# Reading an antibody interface with a Thorsellia sulfurtransferase

The target is thiosulfate sulfurtransferase from Thorsellia, possibly a single domain of it, and the binder is an antibody Fv. All structures and effects here come from comparing computer predictions, and none is measured.

Target sequence: MTQEFKAIGIEEARKLIEEGAVLLDIRDIQTYQMIRHANALHLTNDSVSHYLTTLEFESPILIVCYHGHSSQNVAQFFAESGFSAVFSVNGGMTAWAQLFPDDCIEGSL

Starting design: VH: DVHLQESGPGLVKPSQSLSLTCYVTGYSITSDYFWTWIRQFPGNKLEWMGYISFDGKTSYNPSLKNRISITRDTSKNQFFLKLNSVTAEDTASYYCAARHRRSGGALAYWGQGTTLTVSS VL: QIVLTQSPAIMSASPGEKVTLTCSASSTVSLDLLYWYQQKPGSSPKLWIYSTSKLASGVPARFSGSGSGTSYSLTISSLEAEDGASYFCHQYSNGVYTFGGGTKLEIK

Numbering is sequential along each chain. H: and L: mark the antibody's heavy and light chains, and unprefixed residues belong to the target.

The starting design sits across two target helices and their neighboring loops. L:Leu31 nestles among Ile26, Leu43, Thr44, Val48 and Val74, while L:Leu33 and L:Tyr92 rest on Phe77. H:Tyr51 hydrogen-bonds to Glu80, and three CDR-H3 arginines, H:Arg99, H:Arg101 and H:Arg102, bond to the target's backbone. Each round is compared with the baseline, the best design so far.

## Round 1

L:Y92D improves the modelled interface and becomes the baseline. The CDR-L3 tyrosine lay against Phe77 and Glu80, whereas the shorter aspartate touches only Phe77. H:Ser59 gains a hydrogen bond to Glu80 and L:Asn94 meets Asn73, though hydrogen bonds to Leu55 and Asn45 are lost. An acid near Glu80 is not an obvious fit, so the benefit may come from resettling of the surroundings.

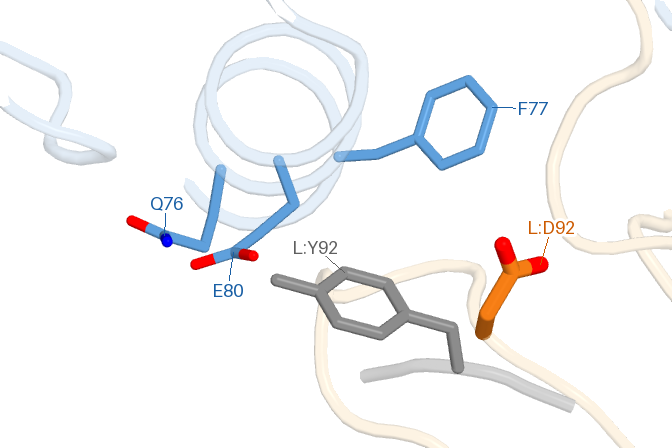
L:Y92D beside Gln76, Phe77 and Glu80, with the old side chain gray, the new one orange and target residues blue. Here and below, any dashes link polar atoms that lie close in one sampled model; the text goes by what most predictions agree on, which may be fewer bonds.

## Round 2

With H:G104Q + H:A108N + L:L33I, the modelled interface deteriorates, and the baseline stays. H:Gln104 reaches Leu52, which glycine only grazed, L:Ile33 adds Val48 to its Phe77 contact, and position H:108 remains away from the target. Both hydrogen bonds lost in round 1 return. These apparent gains leave the decline unexplained.

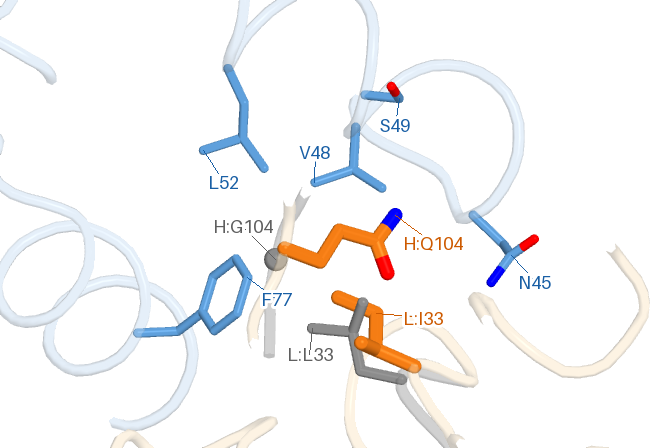
L:L33I and H:G104Q with Asn45, Val48, Ser49, Leu52 and Phe77.

## Round 3

H:T58Q leaves the modelled interface essentially unchanged and is not adopted. This CDR-H2 position bonds to Gln3 through its backbone, and with glutamine it also bonds to Thr2. Backbone bonding can survive a side-chain swap, which may explain the tolerance.

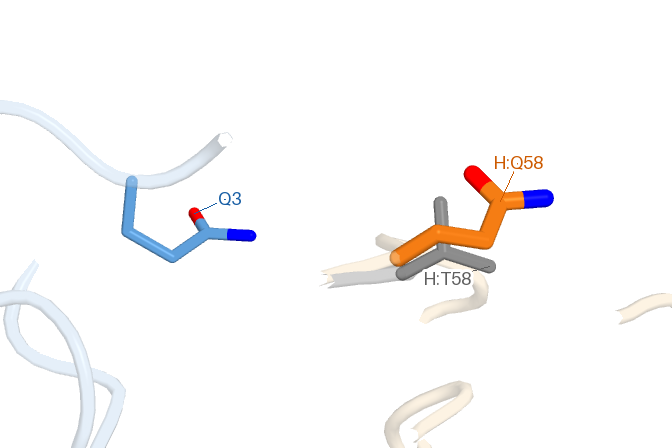
H:T58Q next to Gln3.

## Round 4

L:L31P makes the modelled interface deteriorate sharply, and no reliable binding pose emerges. The CDR-L1 leucine packed against Leu43, Thr44 and Val74 and made a backbone hydrogen bond to Asn45. Proline has less nonpolar reach, lacks an amide hydrogen and constrains the loop, so it plausibly disrupts both roles. Leucine stays.

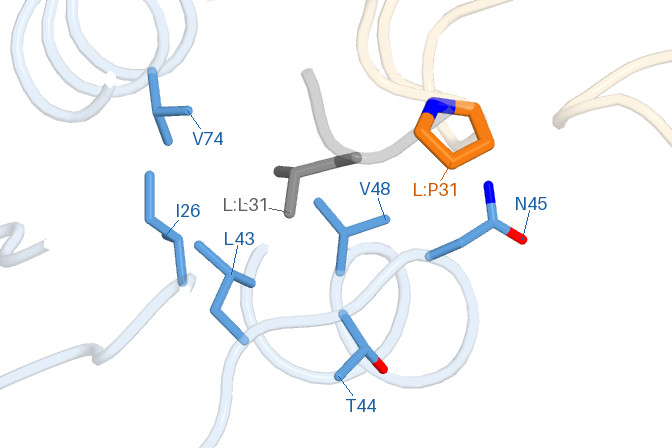
L:L31P laid onto the earlier design's pose, among Ile26, Leu43, Thr44, Asn45, Val48 and Val74.

## Round 5

H:G105S + L:L33F + L:S51Q brings a large deterioration, with the placement of the antibody left uncertain. Previously, L:Leu33 lay on Phe77, H:Gly105 brushed the same ring, and L:Ser51 skimmed Asn45. All three replacements are bigger, so crowding is possible, but no single one can be blamed. The set is discarded.

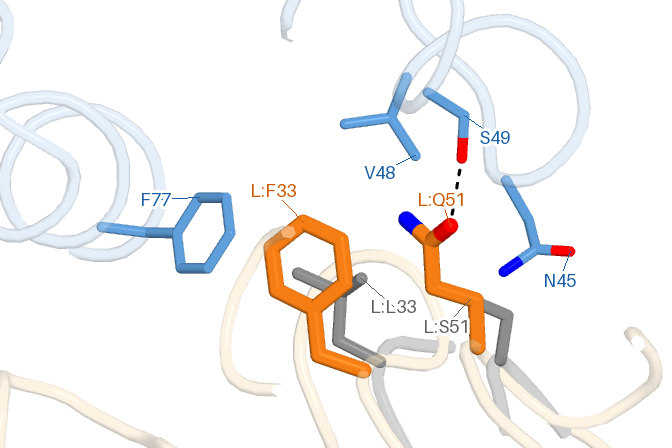
L:L33F and L:S51Q near Asn45, Val48, Ser49 and Phe77.

## Round 6

Under H:F34I + H:Y51A + L:G95S, the modelled interface deteriorates markedly, so the baseline holds. H:Phe34 rested on Ser81, but isoleucine only grazes Glu80. Alanine at H:51 removes the tyrosine's hydrogen bond to Glu80, and the one from H:Ser59 goes too. L:Ser95 now meets Gln76 and H:Arg101 bonds to the Ser81 backbone, but these gains probably cannot offset stripping partners from the Glu80 carboxylate.

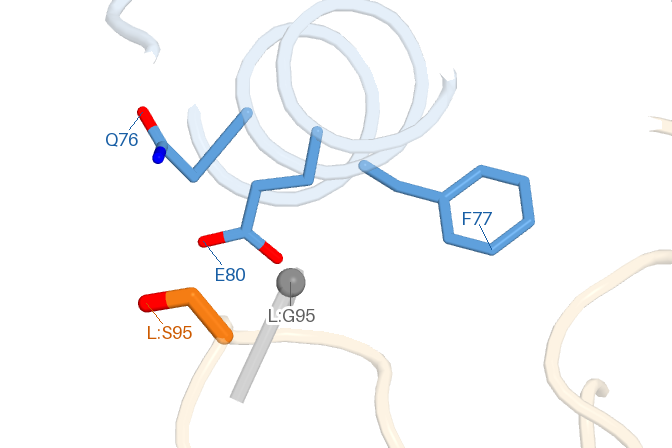
L:G95S beside Gln76, Phe77 and Glu80.

## Round 7

H:F34W + H:G104R + L:N94Y causes a steep deterioration and yields no dependable pose. The original residues touched Ser81, the edges of Leu52 and Phe77, and Asn73, respectively. Each replacement adds bulk against a helix, and arginine adds charge to an already basic loop. Either could matter, and none of the three is kept.

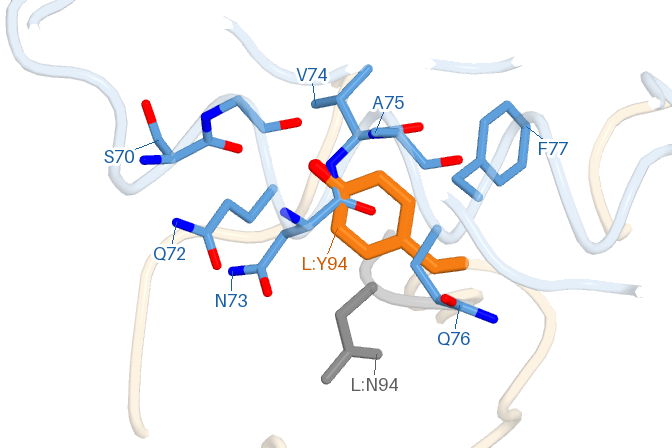
L:N94Y laid onto the earlier design's pose, alongside target residues Ser70 through Phe77.

## Round 8

The substitutions H:G104Q + L:D92F + L:Y97W improve the modelled interface, giving a new baseline. H:Gln104 packs against Ser49 and Leu52. L:Phe92 spreads over Gln76, Phe77 and Glu80, where aspartate met only Phe77, and L:Trp97 just reaches Phe77, which tyrosine did not steadily contact.

H:Arg99 also forms a salt bridge with Glu80, while the H:Ser59 bond and the L:Asn94 contact disappear. Covering the helix with an uncharged ring and pairing Glu80 with a positive charge both make chemical sense, although the credit belongs to the combination.

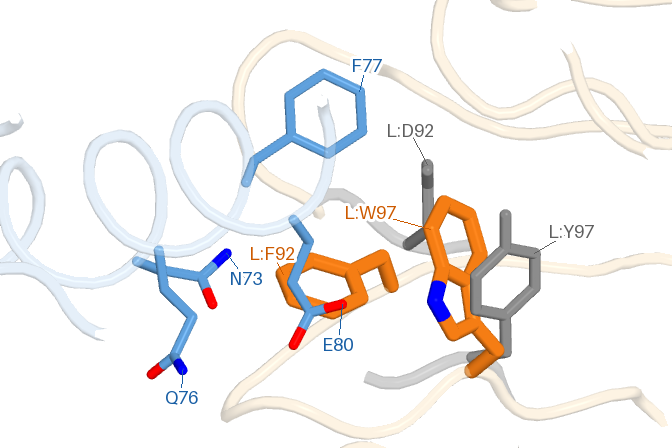
L:D92F and L:Y97W with Asn73, Gln76, Phe77 and Glu80.

## Round 9

After H:T58V + L:L33F + L:F92W, the modelled interface deteriorates substantially, and the baseline is retained. H:Val58 shifts its backbone bond from Thr2 to Met1. The larger rings extend their reach, L:Phe33 to Val48 and L:Trp92 to Asn73. However, Glu80 loses its salt bridge and its packing with H:Tyr51, and L:Leu31 leaves Val48. Extra bulk around Phe77 may be displacing more useful contacts.

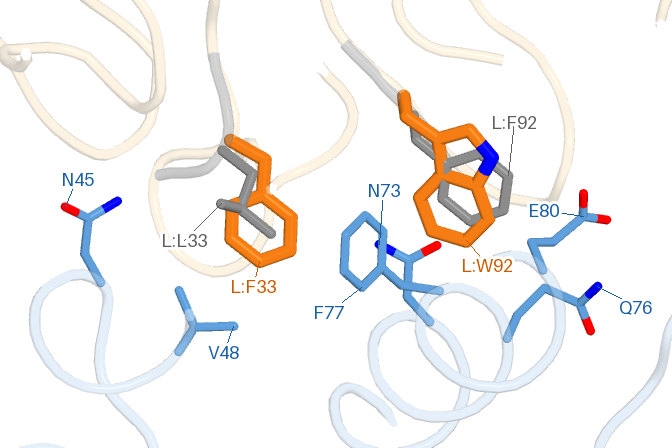
L:F92W and L:L33F with Asn45, Val48, Asn73, Gln76, Phe77 and Glu80.

## Round 10

H:R101K + L:L31S + L:F92H is rejected after a severe deterioration that leaves no trustworthy pose. H:Arg101 lay against Phe57, L:Leu31 filled its largely nonpolar niche, and L:Phe92 covered the Phe77 helix. Lysine lacks arginine's flat guanidinium group, and serine and histidine are smaller and more polar than what they replace. Lost packing is a likely cause, consistent with round 4, but the effects cannot be separated.

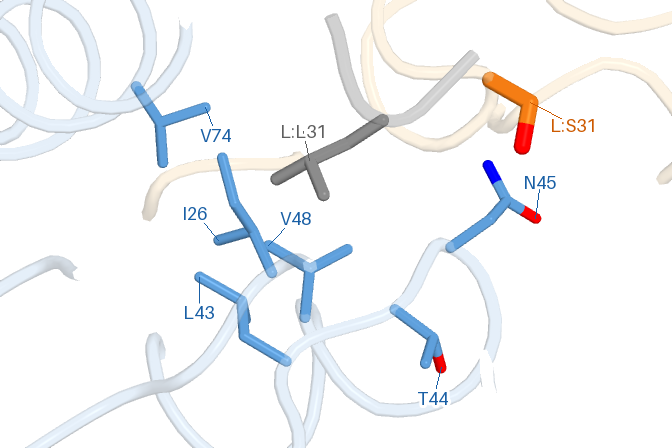
L:L31S laid onto the earlier design's pose, among Ile26, Leu43, Thr44, Asn45, Val48 and Val74.

## Round 11

With H:D55N + H:T58Q + H:A108N, the modelled interface improves, and all three enter the baseline. H:Asn55 sheds a negative charge and now brushes Gln3, H:Gln58 keeps the backbone bond to Thr2, and H:Asn108 still has no steady target contact. Farther away, H:Gln104 gains a hydrogen bond to Ser49 and packs against Thr53, while H:Arg102 loses its bond to the Thr53 backbone. The direct changes are small, and H:T58Q alone was neutral earlier, so the gain may be indirect.

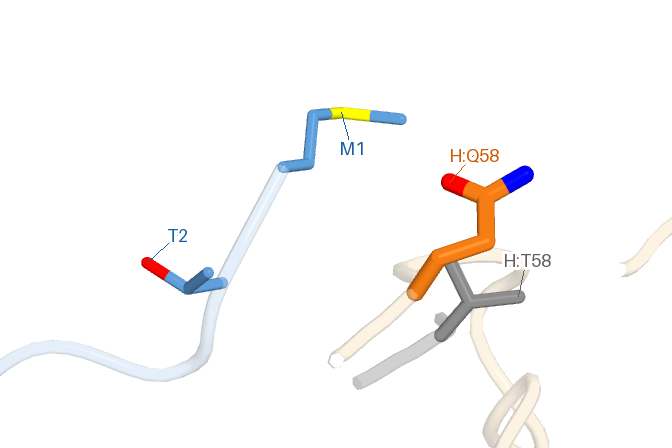
H:T58Q beside Met1 and Thr2.

## Round 12

H:R101K + H:Q104E + L:D32Y makes the modelled interface deteriorate greatly, with no credible pose, and is dropped. H:Arg101 had engaged Phe57 and the Gly82 backbone, H:Gln104 had bonded to Ser49, and L:Asp32 had held Asn45. Glutamate puts a charge beside Leu52 and cannot donate hydrogen bonds, while tyrosine may crowd Asn45. H:R101K has now appeared in two large declines, though never alone.

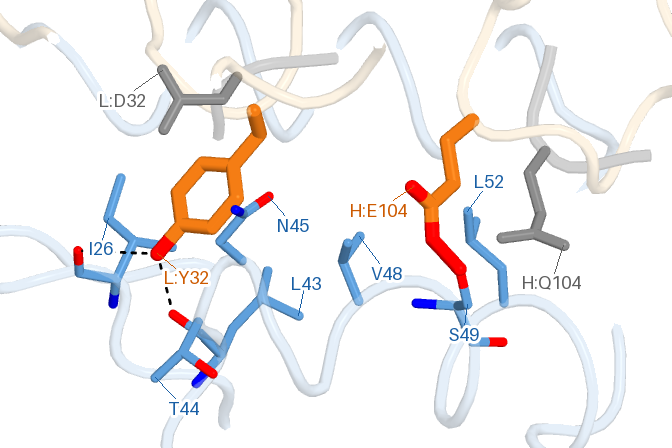
H:Q104E and L:D32Y with Ile26, Leu43, Thr44, Asn45, Val48, Ser49 and Leu52.

## Round 13

A large deterioration follows H:R102H + H:Q104N + L:S30T, leaving the baseline in place. H:His102 preserves packing but lacks arginine's bonds to the Leu52 and Leu55 backbone. H:Asn104 keeps the Ser49 bond yet no longer packs along that helix. L:Thr30 trades a hydrogen bond to Asn73 for packing against Asn73 and Val74. The Glu80 salt bridge also disappears. Shorter CDR-H3 side chains seem unable to bond and pack at once here.

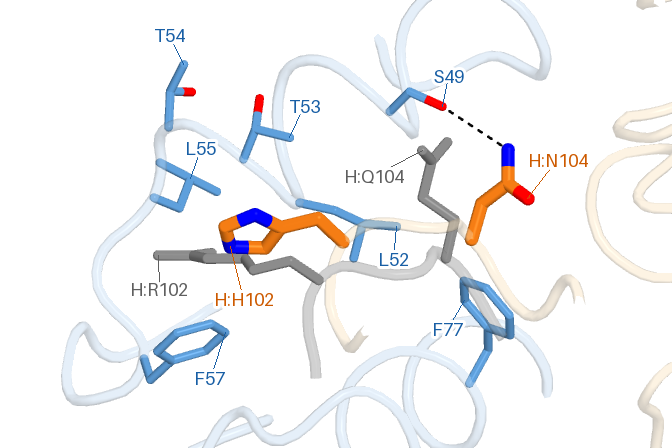
H:R102H and H:Q104N with Ser49, Leu52, Thr53, Thr54, Leu55, Phe57 and Phe77.

## Round 14

On its own, H:Q104A makes the modelled interface deteriorate, so glutamine stays. Alanine only skims Leu52 and Phe77, giving up the Ser49 hydrogen bond and the packing on Ser49, Leu52 and Thr53. Light-chain contacts with Asn45 also thin out. This single substitution isolates glutamine's advantage over alanine, probably its length combined with a polar tip.

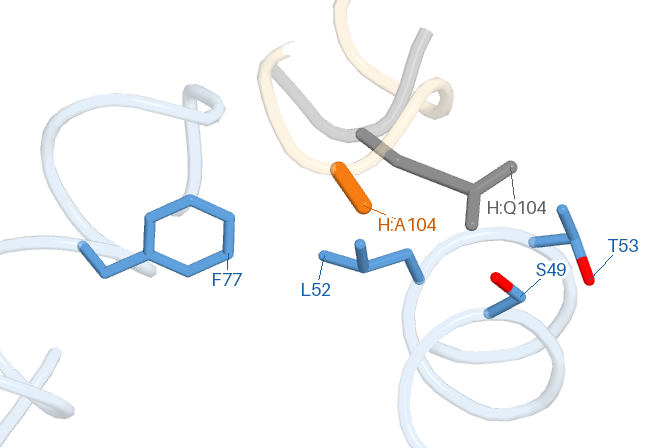
H:Q104A facing Ser49, Leu52, Thr53 and Phe77.

## Round 15

The modelled interface deteriorates with H:K57L, which is set aside. Leucine adds Thr2 to the Gln3 contact that lysine made, while H:Gln104 loses touch with Thr53. The target's polar N-terminus may offer little to a hydrophobic side chain, but the contacts do not settle the cause.

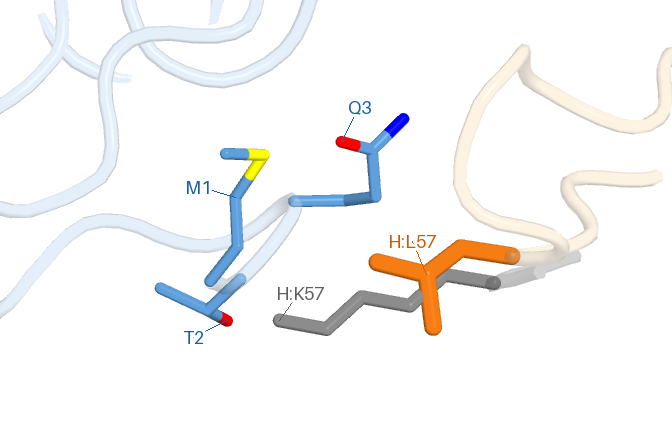
H:K57L beside Met1, Thr2 and Gln3.

## What this target wants from a binder

The best design is the round 11 baseline, carrying H:D55N + H:T58Q + H:G104Q + H:A108N + L:Y92F + L:Y97W. Its modelled interface is greatly improved over the start and is predicted with confidence.

Final design: VH: DVHLQESGPGLVKPSQSLSLTCYVTGYSITSDYFWTWIRQFPGNKLEWMGYISFNGKQSYNPSLKNRISITRDTSKNQFFLKLNSVTAEDTASYYCAARHRRSQGALNYWGQGTTLTVSS VL: QIVLTQSPAIMSASPGEKVTLTCSASSTVSLDLLYWYQQKPGSSPKLWIYSTSKLASGVPARFSGSGSGTSYSLTISSLEAEDGASYFCHQFSNGVWTFGGGTKLEIK

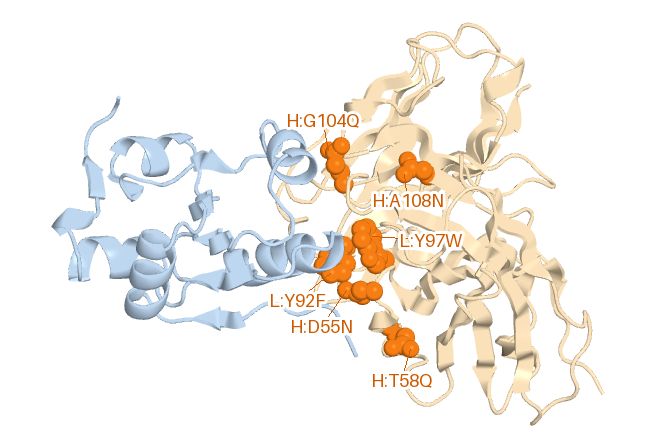
The final complex, with the target pale blue, the binder pale orange and side chains that differ from the start as orange spheres.

The predictions favor leucine at L:31, filling the niche by Leu43 and Val74 while its backbone bonds to Asn45. Around Phe77, they favor L:Leu33, L:Phe92 and L:Trp97 as a group, although aspartate at L:92 outdid the original tyrosine. Glu80 is best served by a hydrogen-bond donor, H:Tyr51, and a positive partner, H:Arg99, with H:Phe34 packed alongside.

In CDR-H3, the models prefer long side chains that both pack and bond: arginines at H:101 and H:102 against Phe57 and the nearby backbone, and glutamine at H:104 along Ser49 to Thr53.

They disfavor proline at L:31, alanine at H:104 and leucine at H:57. With less certainty, since these changes came in combinations, they also argue against phenylalanine at L:33, replacing the arginines at H:101 and H:102, and gaining contacts at the expense of those around Glu80.